User: The target is a WXG100 family type VII secretion target from Nocardia.

Target sequence: MADKVEFDEHLFRGAAAKTGHVNDRVTSIMDTLKASVESHHGCWGHDTIGTTFANGQDGSGGYIKSSKLLTDNGDAVADGFANMSQSQVETAEFLHNMELDNRYGLR

Starting minibinder: SPSPAEKRKRFIRLLDRIFTDLTKMLMQIGQDDESDFDEDEGREVLDEMEALADSEDQRELVREYREAFEEFVEIIEELNQ

In silico complex, binder last:
Amino acid sequence: MADKVEFDEHLFRGAAAKTGHVNDRVTSIMDTLKASVESHHGCWGHDTIGTTFANGQDGSGGYIKSSKLLTDNGDAVADGFANMSQSQVETAEFLHNMELDNRYGLR
Amino acid sequence: SPSPAEKRKRFIRLLDRIFTDLTKMLMQIGQDDESDFDEDEGREVLDEMEALADSEDQRELVREYREAFEEFVEIIEELNQ
């Protein structure tokens, strides 16, 4: 019992670290993509072909709106991993306290 | 040899394609969804965009999208372990 709880604690702490690294990496990628779109605005041309690509047909759709949606969704994905990592830490802390109770006996 | 306008139209189409690939990879990361994309074809798209690039802005954009693409590939591989 105690060995299984201690093993499960270790698994959750490892998962939390891995999940936290994904949050950091996705956040960094989204920052890079945001900066790239902003820094290189217009590299697709300023004529009708380029402006249609950037802003879409009749102002509907287009690369600029799609890139903001992507980076907003990417930030939401990163936030999801941050929340998951925190939950895994809290689960590991719960299991740690349970292992201490089992080892030393309740009461 | 293709005109500057023809090169730019091709660059734009490839940019849209690689953007779609990045979107698919993000969805796979966030939703544990097995999106169907081809890593080797994505790299070929980036290589062609680099060859078509006519400005430093275009070259820097390709470099930055390649970085994002490869980072997503690594994240997906780590999540599948």

Reply: All structures and outcomes here are computed predictions, not experimental measurements.

User: What is the expected binding outcome of changing the binder's Phe72 to Leu and Leu79 to Asn?

Reply: Likely impaired, so the starting design remains the current lead. Both positions are in helix 3. Leu72 keeps the target's Ile29 but loses Met30, while Asn79 only grazes the target's Phe81, against which leucine packed. Reduced hydrophobic contact may explain the cost.

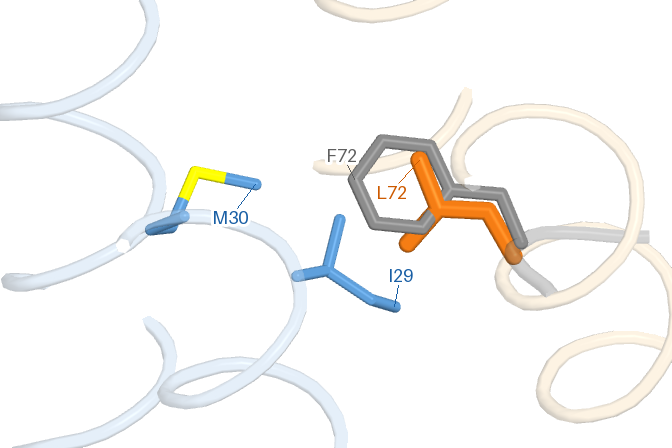
Phe72 to Leu, with the old side chain gray, the new one orange, and target Ile29 and Met30 blue. Here and below, any dashes link polar atoms that lie close in one sampled model; the discussion ignores those that don't recur across predictions.

User: How do Leu15 to Gln, Phe19 to Met and Ala68 to Val affect the bound state?

Reply: Its predicted stability is about the same, and the current lead stays. In helix 1, Gln15 still meets target Phe53 and Tyr63, adding a hydrogen bond to the latter, and Met19 keeps phenylalanine's partners. Val68 in helix 3 gains target Ile29. Losses elsewhere, including binder Gln58's hydrogen bond to target Cys43, may offset the gains.

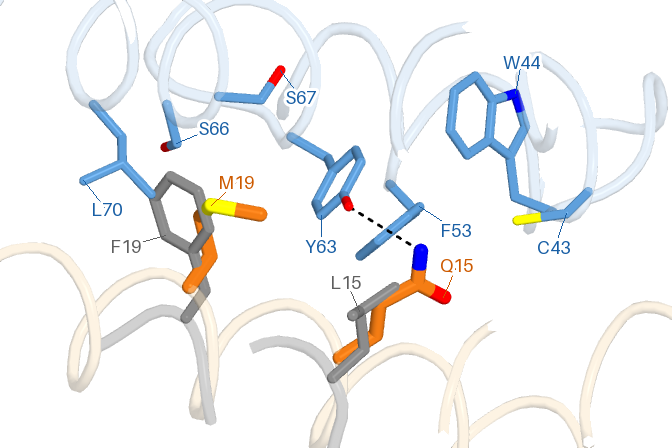
Phe19 to Met and Leu15 to Gln beside target Phe53, Tyr63, Ser66, Ser67 and Leu70.

User: Does binding get worse or better with Leu26 to Gln, Glu60 to Asp and Ile75 to Asn?

Reply: Far worse, the prediction says, so none is kept. The binder shifts, and position 26 in helix 1 leaves target Leu70, Asn73, Gly74 and Val77 for Val26 and Thr27. In helix 3, Asp60 stays against target His40, while Asn75 hydrogen-bonds to target Arg25 but loses Val22. Making two hydrophobic contacts polar at once may unseat the binder.

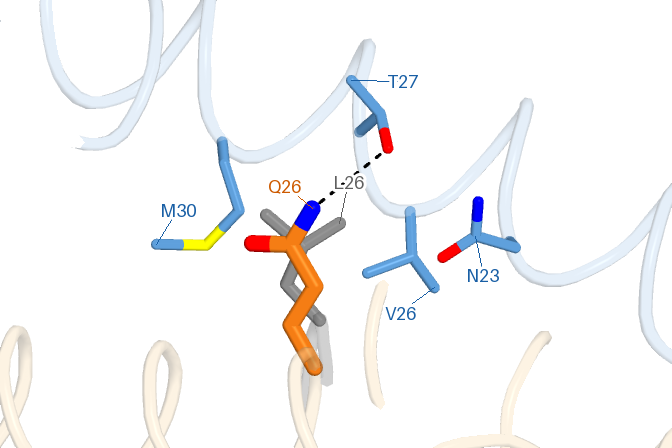
Leu26 to Gln near target Val26, Thr27 and Met30, with the old binder laid onto the new pose.

User: Which way do Ile12 to Tyr and Phe19 to Met shift affinity?

Reply: Upward; predicted affinity rises, and this design becomes the current lead. Tyr12 in helix 1 keeps isoleucine's contacts with target Trp44 and Phe53 and adds a hydrogen bond to the Cys43 backbone. Met19 still covers target Tyr63, Ser66, Ser67 and Leu70. Tyrosine plausibly suits its aromatic neighbours, though neither substitution is tested alone.

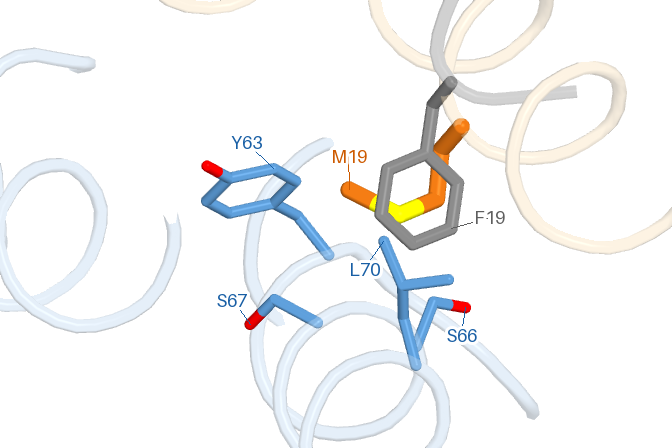
Phe19 to Met against target Tyr63, Ser66, Ser67 and Leu70.

User: What is expected of Arg8 to Tyr and Tyr12 to Glu, relative to the current lead?

Reply: Binding is expected to be impaired, and both are dropped. Arg8 in helix 1 forms a salt bridge with target Asp47 and a hydrogen bond to the Trp44 backbone. Tyrosine loses both, lying against target Ile49 and Phe53. Glu12 retains only target Phe53, so both positions give up potentially useful interactions.

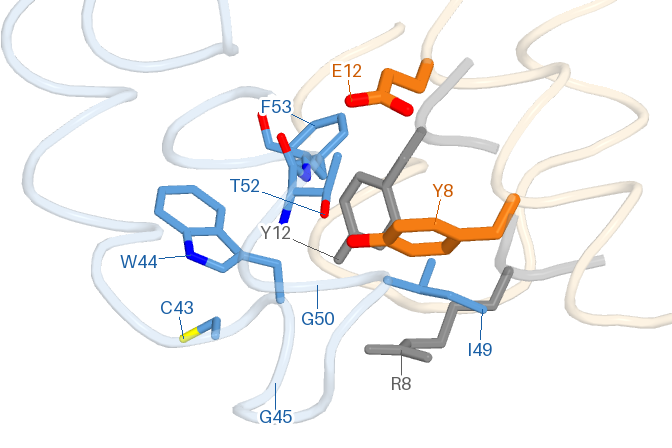
Arg8 to Tyr and Tyr12 to Glu near target Cys43, Trp44, Ile49 and Phe53.

User: How would you characterise the impact of Val62 to Ala, Glu71 to Asp and Ile75 to Leu?

Reply: The modelled bound state is stabilised, and all three helix 3 substitutions join the current lead. Position 62 has no lasting contact either way. Asp71 keeps target Ile29 but loses the Arg25 salt bridge, and Leu75 keeps target Arg25 but loses Val26. Elsewhere, binder Tyr12 gains target Ile49, and binder Glu78 hydrogen-bonds to target His21. The substituted residues' own contacts do not explain the gain.

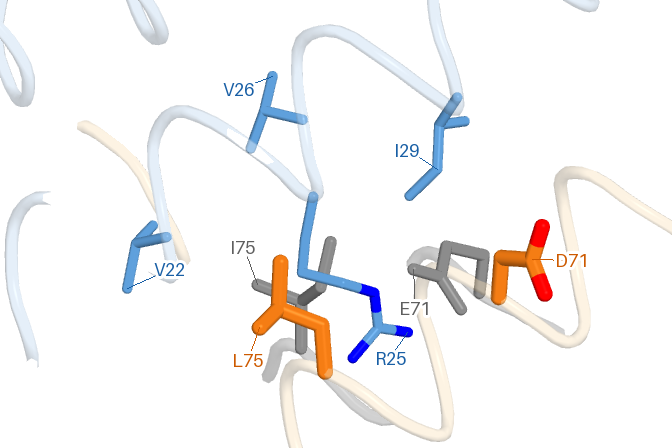
Ile75 to Leu and Glu71 to Asp beside target Val22, Arg25, Val26 and Ile29.

User: Is binding worse or better with Tyr65 to Thr and Leu75 to Asn?

Reply: Far worse in the prediction, so the current lead stands. Tyr65 in helix 3 rests against target Leu33 and Tyr63, hydrogen-bonding to the latter. Threonine, probably too short, makes no lasting contact. Asn75 still meets target Arg25, but with a more polar side chain.

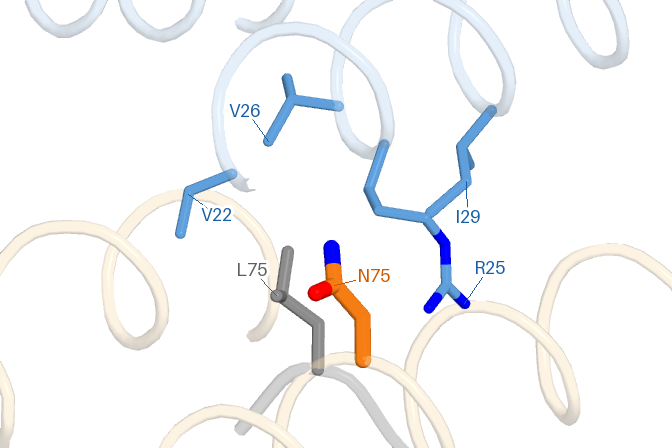
Leu75 to Asn among target Val22, Arg25, Val26 and Ile29.

User: Predict how Glu67 to Ala and Ala68 to Val shift affinity.

Reply: In neither direction; predicted affinity is about unchanged, and neither is adopted. Position 67 in helix 3 gives up only a glancing contact with target Thr32. Val68 keeps target Leu33 and adds Ile29 and Thr32, while binder Phe72 loses target Met30. The extra packing brings no evident net benefit.

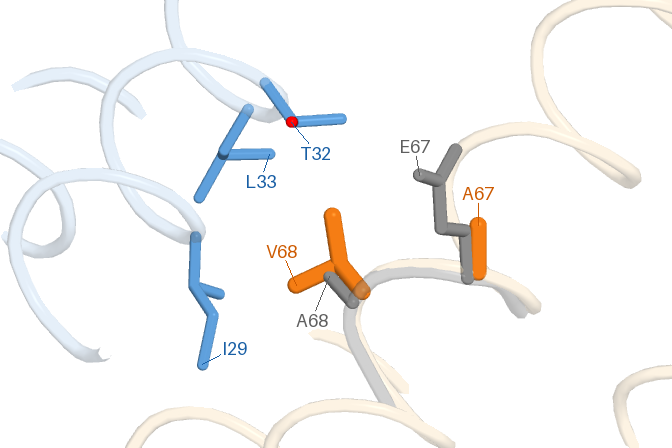
Ala68 to Val and Glu67 to Ala beside target Ile29, Thr32 and Leu33.

User: Report the expected outcome of Tyr12 to Phe and Leu75 to Tyr.

Reply: Predicted binding is greatly impaired, and both are discarded. Phe12 keeps target Trp44, Ile49 and Phe53. Tyr75 adds target Val22 alongside Arg25, while binder Glu78 loses its hydrogen bond to target His21. These modest changes hardly explain so large a drop; the missing hydroxyl at 12 or added bulk at 75 could contribute.

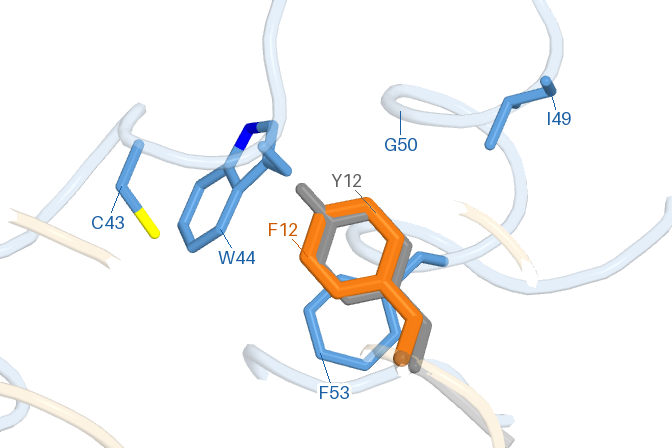
Tyr12 to Phe near target Cys43, Trp44, Ile49 and Phe53.

User: What happens to the bound state with Lys9 to Leu, Leu26 to Tyr and Ala68 to Ile?

Reply: It is predicted to be destabilised, leaving the current lead in place. Leu9 in helix 1 keeps target Ile49, though binder Tyr12 loses it. Tyr26 adds target Leu70 and a hydrogen bond to the Asn73 backbone, and Ile68 adds target Thr32. The larger side chains may fit awkwardly, but the contacts give no clear cause.

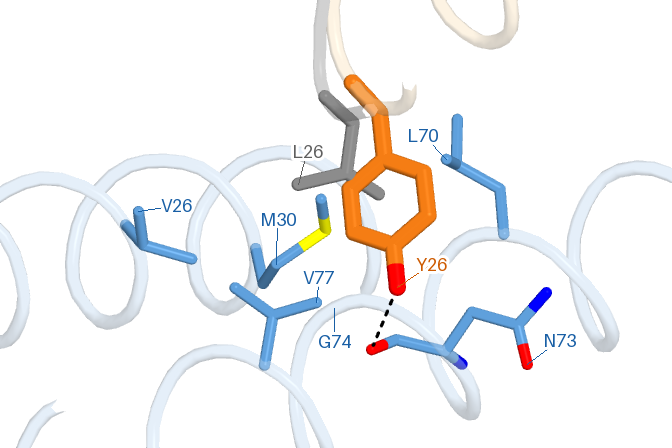
Leu26 to Tyr against target Leu70, Asn73, Gly74 and Val77.

User: Do Tyr12 to Ile, Met19 to Phe and Asp40 to Glu make binding worse or better?

Reply: Worse, by prediction, so none carries forward. Restoring the starting residues costs position 12 its contact with target Ile49 and position 19 its contact with target Tyr63. Binder position 40, in helix 2, has no stable target contact in either form, which suggests that the Tyr12 and Met19 pair matters.

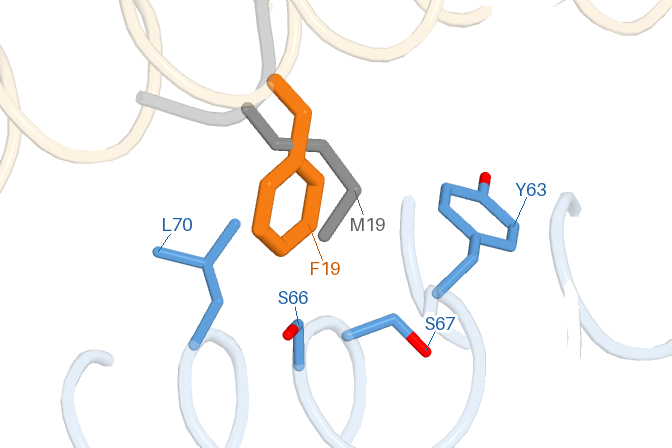
Met19 to Phe beside target Tyr63, Ser66, Ser67 and Leu70.

User: Where does affinity move with Ala5 to Trp, Leu26 to Gln and Glu74 to Asp?

Reply: Computed affinity stays about level, and the current lead is retained. Trp5 in helix 1 lies against target Asp47 and Ile49, where alanine hardly reached. Gln26 trades target Gly74 and Val77 for hydrogen bonds to Asn73 and the Leu70 backbone. Asp74 in helix 3 loses the salt bridge to target Arg25. Gains and losses may cancel, and glutamine at 26 is tolerated in this combination.

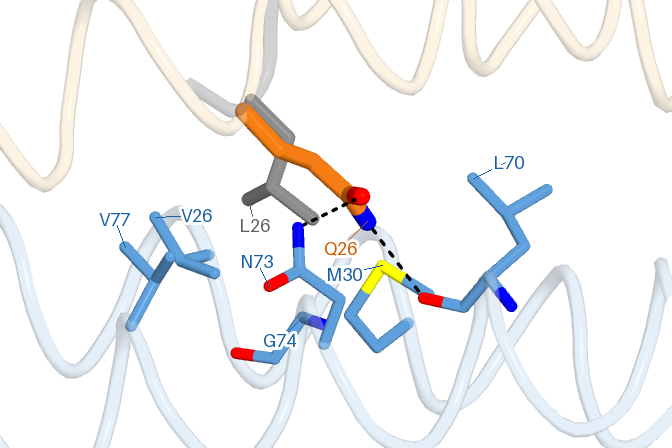
Leu26 to Gln among target Leu70, Asn73, Gly74 and Val77.

User: What binding outcome is expected for Lys9 to Leu, Glu60 to Leu and Tyr65 to Met?

Reply: Impaired binding is expected, so this design is set aside. Leu9 only brushes target Ile49, which lysine contacted, while Leu60 keeps target His40. Met65 holds target Leu33 but loses both packing and hydrogen bonding with Tyr63, again suggesting a role for tyrosine's ring and hydroxyl.

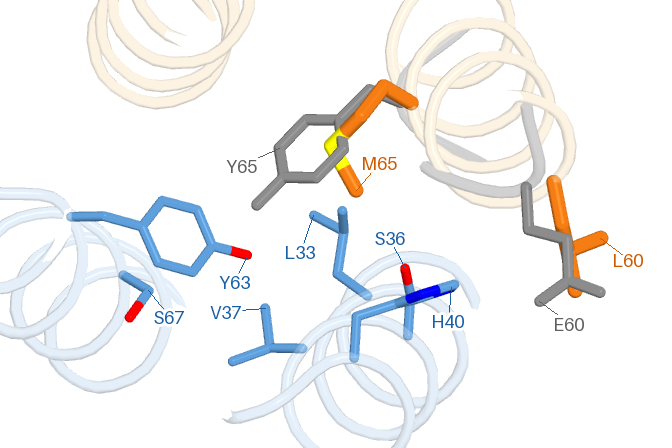
Tyr65 to Met and Glu60 to Leu near target Leu33, Ser36, His40 and Tyr63.

User: How does the bound state respond to Leu15 to Glu, Glu64 to Ser and Leu75 to Trp?

Reply: It is predicted to be strongly destabilised, and nothing is kept. The binder cannot be placed reliably, so its new contacts are unknown. In the current lead, Leu15 meets target Phe53 and Tyr63, Glu64 in helix 3 hydrogen-bonds to target Ser36 and His40, and Leu75 meets target Arg25. A charge among aromatics, a shortened polar group and added bulk could each interfere.

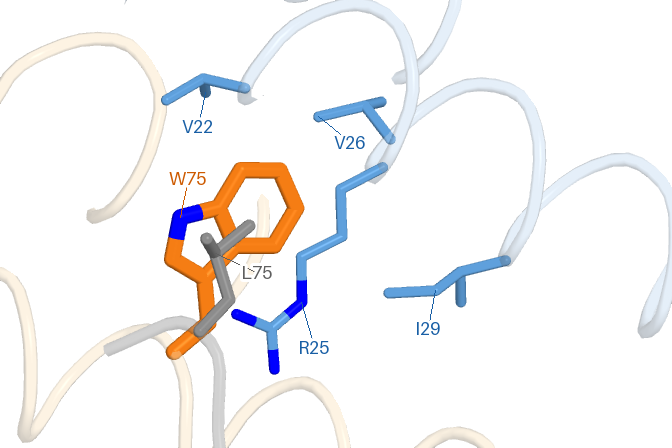
Leu75 to Trp with target Val22, Arg25, Val26 and Ile29.

User: Is binding worse or better after Leu26 to Trp and Glu78 to Lys?

Reply: Far worse, as modelled, so the current lead holds. Trp26 keeps leucine's partners and spreads onto target Val26, Met30 and Leu70, while binder Phe72 loses target Met30. Lys78 in helix 3 forfeits the hydrogen bond to target His21 and puts a positive charge beside Arg25, formerly its salt-bridge partner. Repulsion and crowding are both plausible.

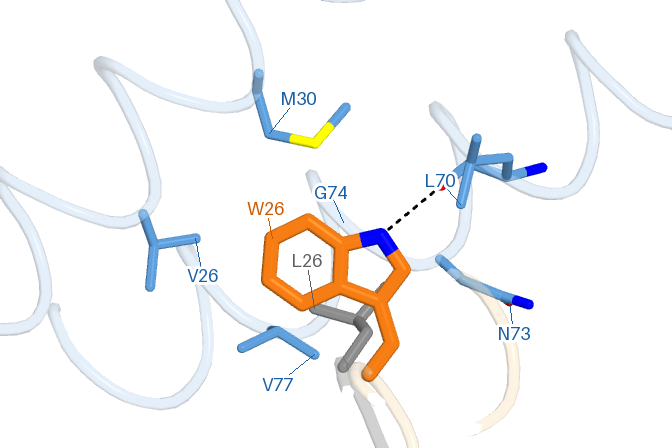
Leu26 to Trp among target Val26, Met30, Leu70, Asn73 and Val77.

User: In which direction do Asp16 to Leu, Gly30 to Ala and Phe72 to Leu move affinity?

Reply: Neither; expected affinity is roughly unchanged, and the current lead stays. In helix 1, Leu16 gains packing with target Phe53 and Tyr63, and Ala30 with target Val77, where the old residues made only faint contact. Leu72 again loses target Met30, and binder Leu26 exchanges target Asn73 and Val77 for Met30. Packing seems redistributed without net gain.

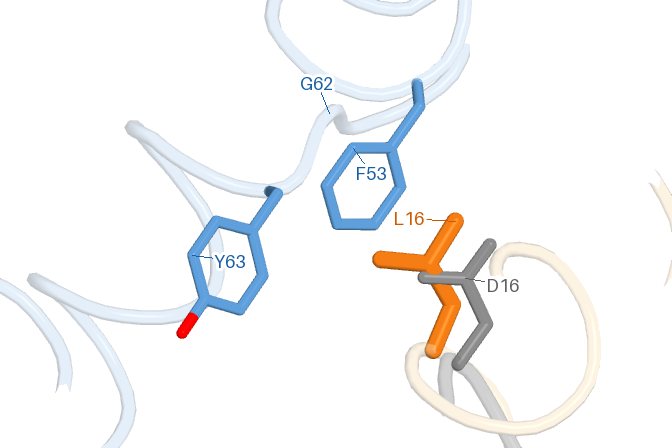
Asp16 to Leu beside target Phe53, Gly62 and Tyr63.

User: How is a design with Leu15 to Tyr and Met19 to Trp expected to compare?

Reply: Its predicted binding is severely impaired, and it is not adopted. Tyr15 adds a hydrogen bond to target Tyr63, and Trp19 leaves target Ser66 while reaching Leu33 and Val37. Meanwhile, binder Tyr65 and Phe72 lose packing with target Tyr63 and Met30, respectively. Two larger rings on helix 1 may disturb the fit of helix 3.

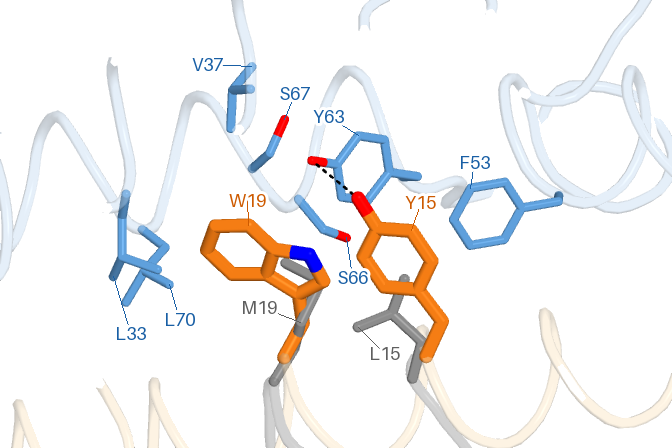
Met19 to Trp and Leu15 to Tyr near target Leu33, Val37, Phe53, Tyr63 and Leu70.

User: What is the impact of Ala5 to Thr, Leu22 to Gly and Asp57 to Ala?

Reply: The modelled bound state is destabilised, so all three are dropped. Position 5 still only skims target Ile49. Gly22 gives up most of leucine's contact with target Leu70 and may loosen helix 1. Ala57 in helix 3 loses the hydrogen bond to target His40 and most contact with Cys43. A new bond from binder Glu60 to that histidine apparently does not compensate.

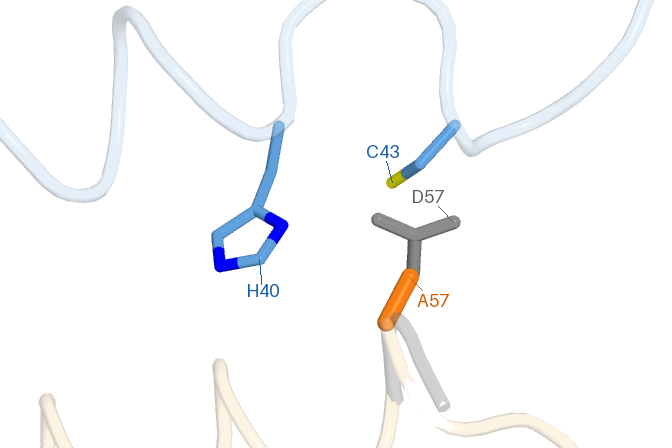
Asp57 to Ala beside target His40 and Cys43.

User: Does binding get worse or better with Arg8 to Ala and Lys9 to Tyr?

Reply: Far worse, according to the prediction, and neither is kept. Ala8 loses arginine's salt bridge to target Asp47, its hydrogen bond to Trp44 and its contact with Ile49. Tyr9 still meets target Ile49, but the binder shifts position, consistent with Arg8 acting as an anchor.

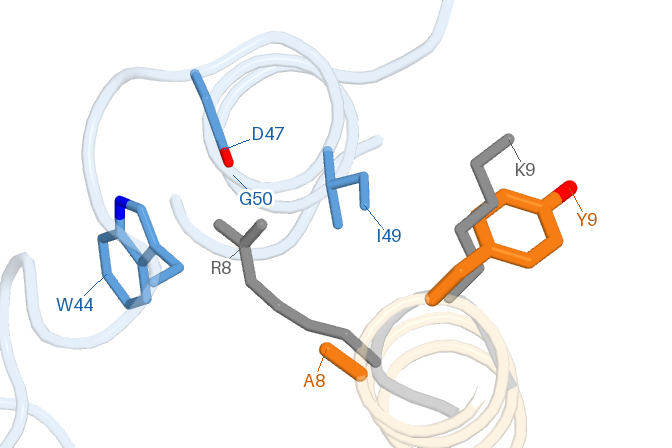
Arg8 to Ala and Lys9 to Tyr near target Trp44, Asp47, Ile49 and Gly50.

User: Which design is best overall?

Reply: The one carrying Ile12 to Tyr, Phe19 to Met, Val62 to Ala, Glu71 to Asp and Ile75 to Leu. It is predicted to bind better than the start, with a confidently modelled interface.

Final sequence: SPSPAEKRKRFYRLLDRIMTDLTKMLMQIGQDDESDFDEDEGREVLDEMEALADSEDQRELAREYREAFEDFVELIEELNQ

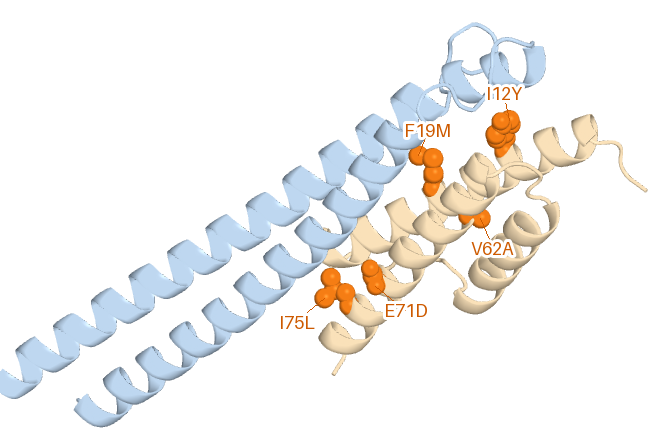
The final complex, with the target pale blue, the binder pale orange and side chains that differ from the start as orange spheres.

User: What does this target want from a binder?

Reply: Since the substitutions come in groups, individual preferences are inferences. On binder helix 1, the predictions favor arginine at 8 for target Asp47 and Trp44, and tyrosine at 12 for target Trp44, Ile49 and Phe53. Medium-sized hydrophobic residues follow: Leu15, Met19, Leu22 and Leu26 cover the target's Phe53 and its helical face from Tyr63 to Val77.

On binder helix 3, they favor Asp57 and Glu64 for hydrogen bonds around target His40, and Tyr65 against target Leu33 and Tyr63. Near target Arg25, they favor leucine at 75 and an acidic residue at 78. Valine at 68, glutamine at 26 and leucine at 72 are tolerated in some combinations.

The predictions disfavor designs that remove the binder's Arg8 or Tyr65, put a positive charge beside target Arg25, place asparagine at 75, or introduce large aromatics at binder positions 15, 19, 26 or 75. Extra contacts alone do not reliably improve predicted binding, so side chains should match the available space and the neighbouring charge.